# Editing a minibinder against a Nocardia ferredoxin-type protein

The starting design is a helical minibinder of 91 residues. It rests mainly its second and third helices against loops of the target, a 2Fe-2S ferredoxin-type domain-containing protein from Nocardia. All structures and binding effects described here are computed predictions, not measurements.

Target sequence: MTHQSPPLVVELHRSGRTVLVPPALTVLEALENVGVAVDSMCRAGICGTCETVALSGTGTRPDHYPRPLRLCTTAPGTLTHLVLDL

Starting design: MRMAARRIIRSLRLLIKNVRGKDHRPELVVIGRNLRMILPYLTEDERREIARLFRKAHKLKKKRTGRSFRLMRRHYRRLIRLFRRIKRRVP

The predicted pose of the binder on its target:
Amino acid sequence: MTHQSPPLVVELHRSGRTVLVPPALTVLEALENVGVAVDSMCRAGICGTCETVALSGTGTRPDHYPRPLRLCTTAPGTLTHLVLDL
Amino acid sequence: MRMAARRIIRSLRLLIKNVRGKDHRPELVVIGRNLRMILPYLTEDERREIARLFRKAHKLKKKRTGRSFRLMRRHYRRLIRLFRRIKRRVP
Repeated sequence: MTHQSPPLVVELHRSGRTVLVPPALTVLEALENVGVAVDSMCRAGICGTCETVALSGTGTRPDHYPRPLRLCTTAPGTLTHLVLDL
Repeated sequence: MRMAARRIIRSLRLLIKNVRGKDHRPELVVIGRNLRMILPYLTEDERREIARLFRKAHKLKKKRTGRSFRLMRRHYRRLIRLFRRIKRRVP
């Protein structure tokens, strides 16, 4: 490992919690590790059961919020900050 | 890739065996991990059908009736048949 990405900072709007998503994890996995329940089935980004409303986000060109995100395939990289309707 | 399909099939059998259980996360984690590996080898039709069957099972999951468990098992069996076909085709 020659590079480290910063973690993705996820704010949970309804609960007021902040969760850090390390580069090795998806948002779904990081939320599960801290006891936040999110539905999932396929966990591979194709079935949509893990879709959660993102109220805002920073990192890429954020041109449309609120929007759904499939948390099972959302990870640090192009995003540095997310606000989820959780 | 055949090993990934095999692991998915085994976890689907466990979902059928434990369909009345309240926590299916261990089986779904294994399925998701292996499904991500095999995704590039799937046709668009296969991806859509897998997605459809998981969504149907998800809707039934909270009803907790004998009928809903029977329908969930039916959807998981259809997934098993699909992954058996995929297994024969992948490297």

Binder residues Leu28, Phe54, His58 and Tyr76 gather around target Met41, while Leu39, Ile50 and Ala51 meet target Ile46. Binder Arg36 and Arg55 hydrogen-bond to the target's backbone, and binder His58 and Lys62 make polar contacts with target Asp39.

Each step edits the current lead, the best design so far, and is compared with it. Residues belong to the binder unless marked as the target's.

## Step 1

What does Arg25Asn + Phe54Lys do?

Computed binding goes down sharply, and no reliable pose emerges. In the starting design, Arg25 lies against target Glu32, and Phe54 covers target Met41, Cys42 and Cys47. Lysine would bring a charge onto that sulfur-rich, largely nonpolar patch, a plausible cost, though either edit may contribute.

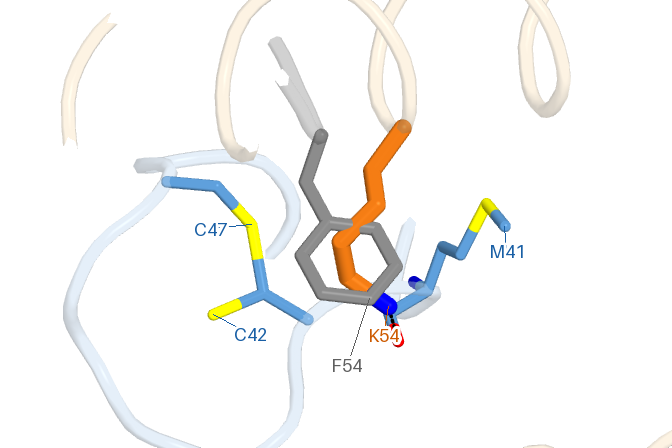
Phe54Lys beside target Met41, Cys42 and Cys47, with the old side chain gray, the new one orange and target residues blue. In every panel, a dashed line is a polar contact in that particular model; a bond that most other predictions lack is treated as absent in the text.

## Step 2

How does Arg25Val + Arg36Phe + Leu39Met fare?

The predicted effect is strongly negative, and the binder's placement becomes uncertain. Arg36, on helix 2, normally touches target Ala44 and hydrogen-bonds to the backbone of target Arg43. A phenylalanine side chain cannot donate that bond. The other edits also alter residues that meet target Glu32 and Ile46, so the cause may be shared.

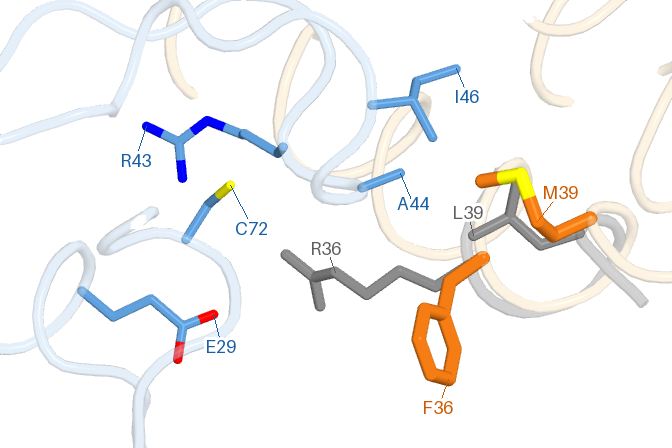
Arg36Phe + Leu39Met near target Arg43, Ala44 and Ile46.

## Step 3

What follows from Leu39Phe + Phe54His?

Predicted affinity is much lower, with no dependable model of the complex. Phenylalanine adds bulk where Leu39 meets target Ile46, while histidine offers a smaller, more polar ring to target Met41, Cys42 and Cys47. Either could upset the nonpolar fit.

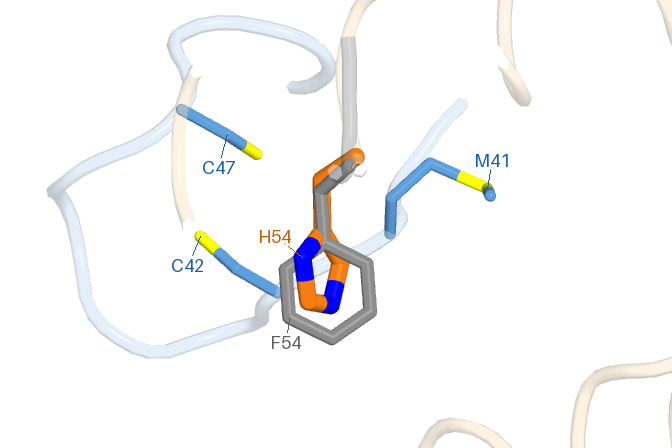
Phe54His with target Met41, Cys42 and Cys47.

## Step 4

What if the pair is Arg25Ala + Phe54His?

This is predicted to weaken binding. His54 keeps phenylalanine's target neighbours, but Ala25 gives up the contact with target Glu32, and His58 loses its hydrogen bond to target Asp39. Since histidine can sit at position 54 in a bound pose, the larger loss in step 3 probably involves Leu39Phe.

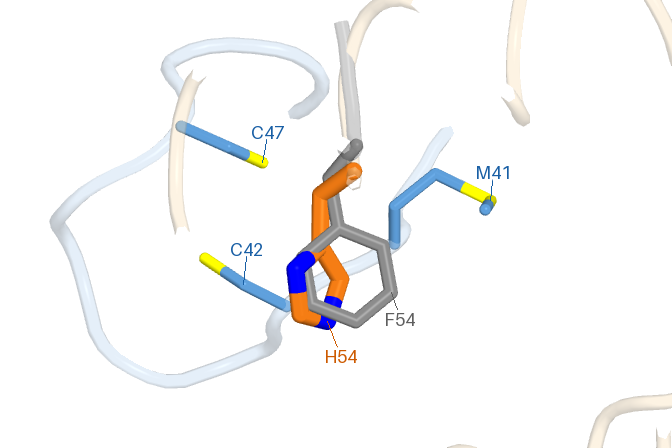
Phe54His next to target Met41, Cys42 and Cys47.

## Step 5

How does the design respond to Arg36Lys + Ile50Met + Ala51Val?

Computed binding goes far down, leaving no trustworthy pose. Lysine keeps the charge but lacks arginine's reach and branched hydrogen-bonding tip, which may matter at the backbone of target Arg43. Ile50 and Ala51 both contact target Ile46, where longer or bulkier replacements could crowd. Chemically conservative edits can still be costly together.

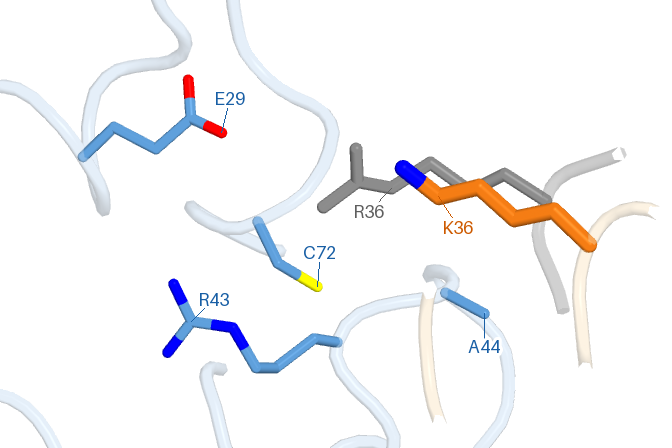
Arg36Lys among target Glu29, Arg43, Ala44 and Cys72.

## Step 6

What is the effect of Leu28Tyr + Leu35Ile?

The pair is predicted to be very harmful, and the binding arrangement is unresolved. Leu28 rests on target Met41 and Leu35 on target Ala44. Tyrosine's long ring may not fit, or isoleucine's branch close to the backbone may change how helix 2 meets the loop.

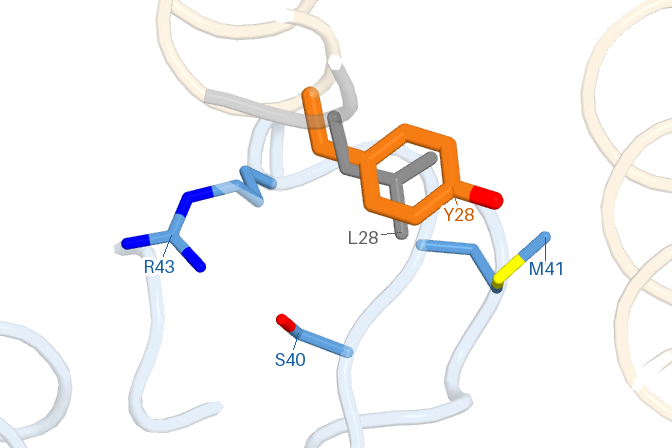
Leu28Tyr beside target Ser40, Met41 and Arg43.

## Step 7

Where does Gly32Trp + Phe54Tyr take the design?

Predicted affinity is far lower, and the binder cannot be placed reliably. Gly32 only grazes target Cys42, Arg43 and Ala44, but having no side chain may be what lets that loop come close. Tryptophan would fill the space. Tyrosine also adds a hydroxyl at the nonpolar contact made by Phe54.

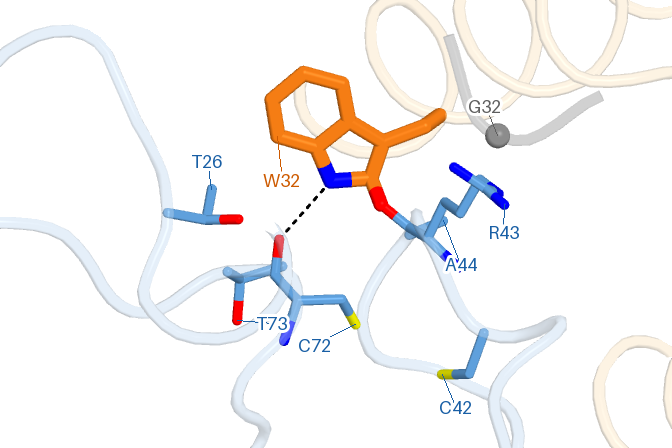
Gly32Trp with nearby target residues, including Cys42, Arg43 and Ala44.

## Step 8

What happens with Leu28Asp + Leu35Phe?

These edits are predicted to weaken binding greatly, and no convincing pose remains. Aspartate would put a charge beside target Met41, and phenylalanine needs more room than leucine against target Ala44. As in step 6, the two positions change together, so their effects cannot be separated.

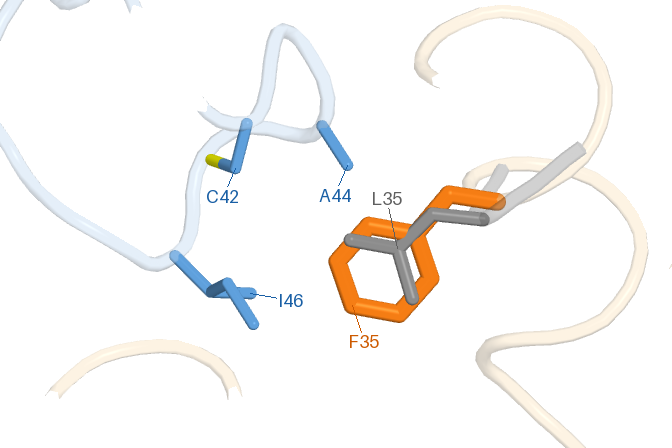
Leu35Phe near target Cys42, Ala44 and Ile46.

## Step 9

What comes of Leu28His + Lys63Ile?

Computed binding goes up, and this variant becomes the current lead. His28 lies against target Met41 as leucine did, and adds a hydrogen bond to its backbone. Loops often leave backbone groups exposed, and a compact polar ring can pair with one while still packing. Position 63 has no lasting target contact before or after, so His28 is the likelier source of the gain, although it is not tested alone.

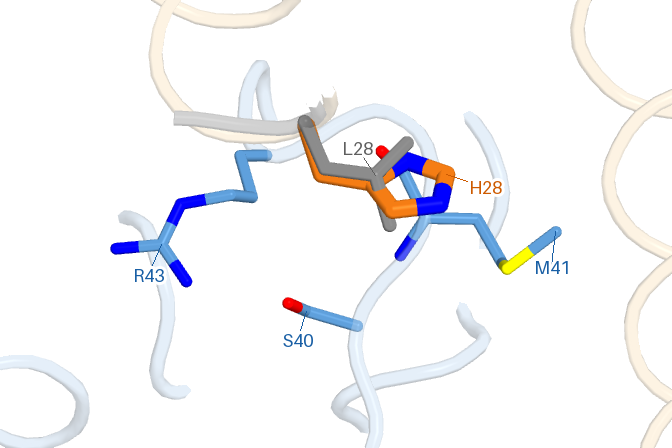
Leu28His beside target Ser40, Met41 and Arg43.

## Step 10

How does Gly32Met + Leu35Tyr + Leu39Arg compare?

Its predicted effect is heavily negative, with no secure placement on the target. All three edits enlarge side chains along helix 2, and arginine brings a charge toward the nonpolar target Ile46. Crowding near target Ala44 would be consistent with steps 7 and 8.

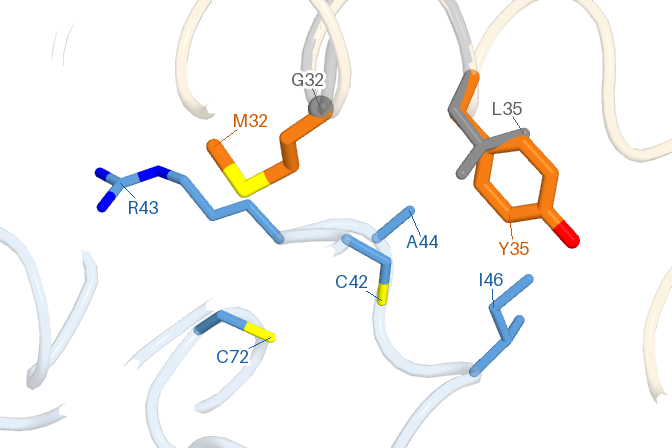
Gly32Met + Leu35Tyr laid onto the current lead's pose, near target Cys42, Arg43, Ala44 and Ile46.

## Step 11

What does Asp23Ala + Arg78Glu + Arg88Lys do?

The trio is predicted to strengthen binding, and all three edits join the current lead. Position 23 lies in a loop, and positions 78 and 88 in helix 4. None makes steady contact with the target in either form, so the contacts do not explain the gain.

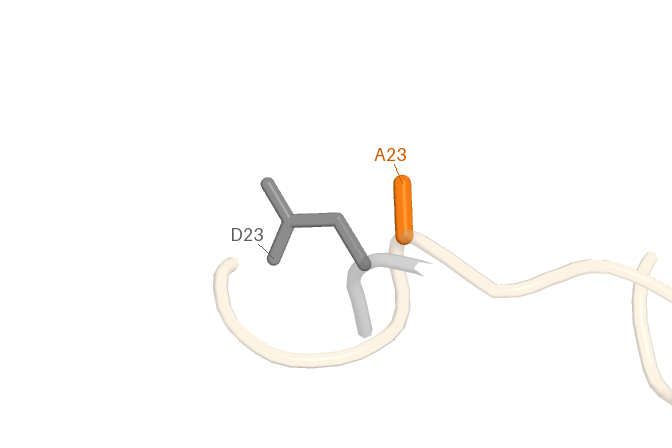
Asp23Ala, with no target residue close enough to be drawn.

## Step 12

How does Arg25Tyr + Phe54Glu + Ala57Ser fare?

Computed binding goes down steeply, and the pose is uncertain. In the current lead, Arg25 forms a salt bridge with target Glu32, despite sitting near the positive target Arg43. Tyrosine cannot keep that bridge. Glutamate puts a charge in place of the Phe54 ring, as lysine did in step 1, and serine adds polarity where Ala57 brushes target Met41. The patch probably suits neither sign of charge.

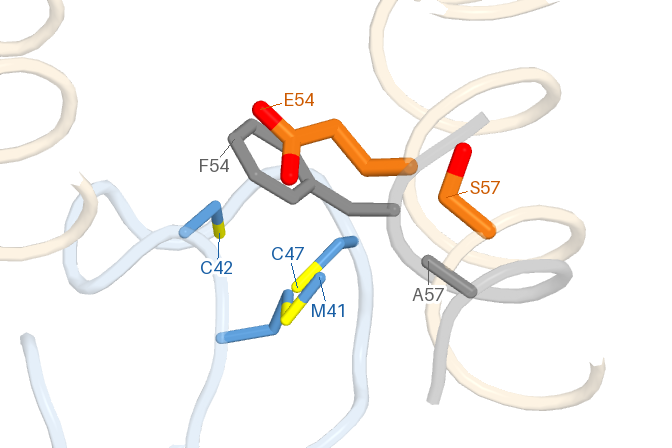
Phe54Glu + Ala57Ser beside target Met41, Cys42 and Cys47.

## Step 13

What follows from Ile50Ala + Phe54Leu?

Predicted affinity is much lower, without a well-defined complex. Both helix 3 residues stay nonpolar but shrink, which would leave less surface against target Ile46 and the patch around target Met41. Size and shape appear to matter alongside hydrophobic character.

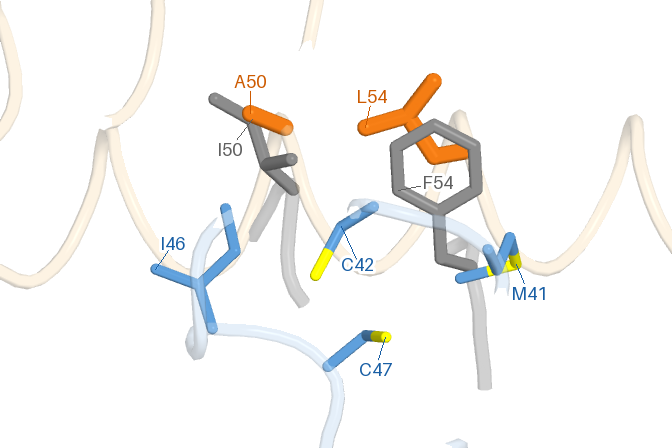
Ile50Ala + Phe54Leu with target Met41, Cys42, Ile46 and Cys47.

## Step 14

What happens with Arg47Tyr + Ala51Asn + His58Ala?

The combination is predicted to be very harmful and yields no reliable pose. His58 hydrogen-bonds to target Asp39 and also contacts target Met41 and Thr49, roles alanine is unlikely to fill. Asparagine adds size and polarity where Ala51 meets target Ile46 and Cys47. Arg47 only skims target Ile46, though its replacement may contribute too.

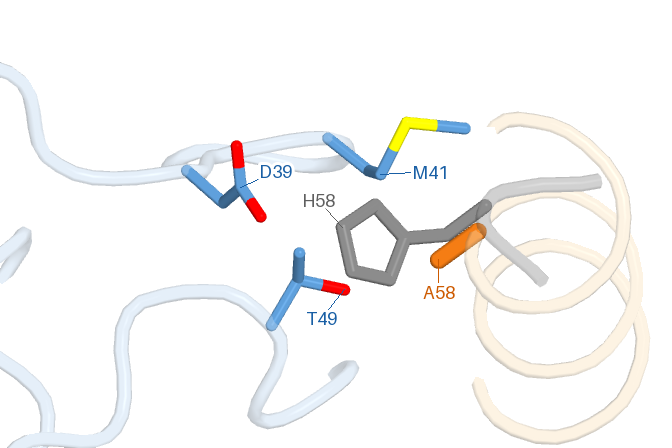
His58Ala near target Asp39, Met41 and Thr49.

## Step 15

What is the effect of Arg36Glu + Tyr76His?

The predicted effect is strongly negative. Glu36 still touches target Ala44 but loses the hydrogen bond to the backbone of target Arg43, as expected when an acceptor replaces a donor. On helix 4, His76 does not keep tyrosine's contact with target Met41. The unedited Ala51 also loses contact with target Ile46, suggesting a wider shift.

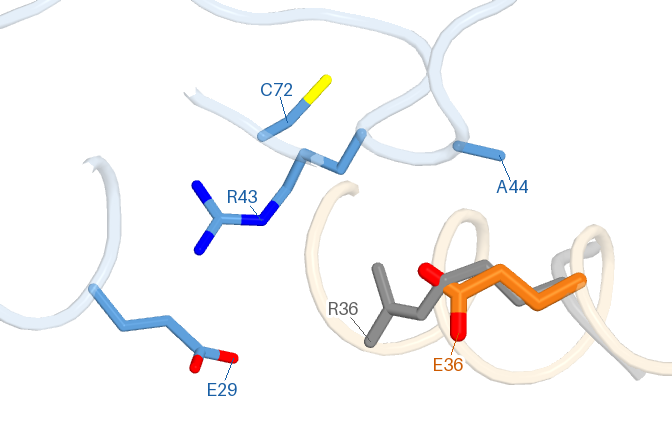
Arg36Glu among target Glu29, Arg43, Ala44 and Cys72.

## Step 16

How does the design respond to Val29Arg + Arg55Thr?

Computed binding goes down. Arg29 keeps valine's contact with target Arg43 and gains a salt bridge to target Glu32, but it also brings two positive charges together. Thr55 scarcely reaches target Cys47, losing arginine's packing and backbone hydrogen bond there. The new salt bridge apparently cannot offset these costs.

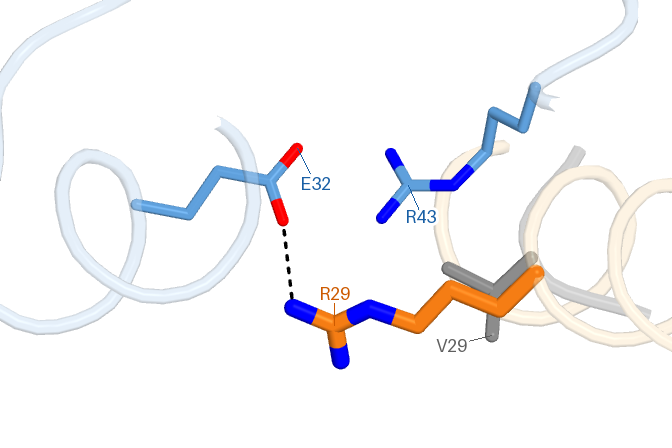
Val29Arg with target Glu32 and Arg43.

## The resulting design

The best design comes from step 11 and carries Asp23Ala + Leu28His + Lys63Ile + Arg78Glu + Arg88Lys. Its predicted affinity is far higher than the starting design's, and its interface is modelled with confidence.

Final sequence: MRMAARRIIRSLRLLIKNVRGKAHRPEHVVIGRNLRMILPYLTEDERREIARLFRKAHKLKKIRTGRSFRLMRRHYRELIRLFRRIKKRVP

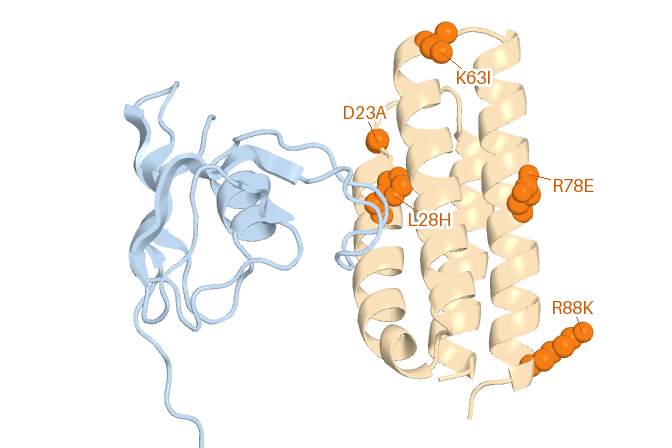
The whole final complex, with the target pale blue, the binder pale orange and side chains that differ from the start as orange spheres.

## What this target wants

The predictions favor a close nonpolar fit around the target loop from Met41 to Cys47. Binder Phe54 supplies an uncharged aromatic ring, and Tyr76 helps cover target Met41. Leu35 meets target Ala44, while Leu39, Ile50 and the small Ala51 fit around target Ile46.

They also favor side chains that hydrogen-bond to this loop's backbone: histidine at binder position 28 and arginine at 36 and 55. Nearby, His58 pairs with target Asp39 and Arg25 with target Glu32.

Because every step combines edits, preferences at single positions remain inferences. Within that limit, the predictions argue against adding bulk at binder positions 32, 35, 39 and 51, putting charge at 54, shrinking the nonpolar pair at 50 and 54, or giving up a backbone hydrogen bond.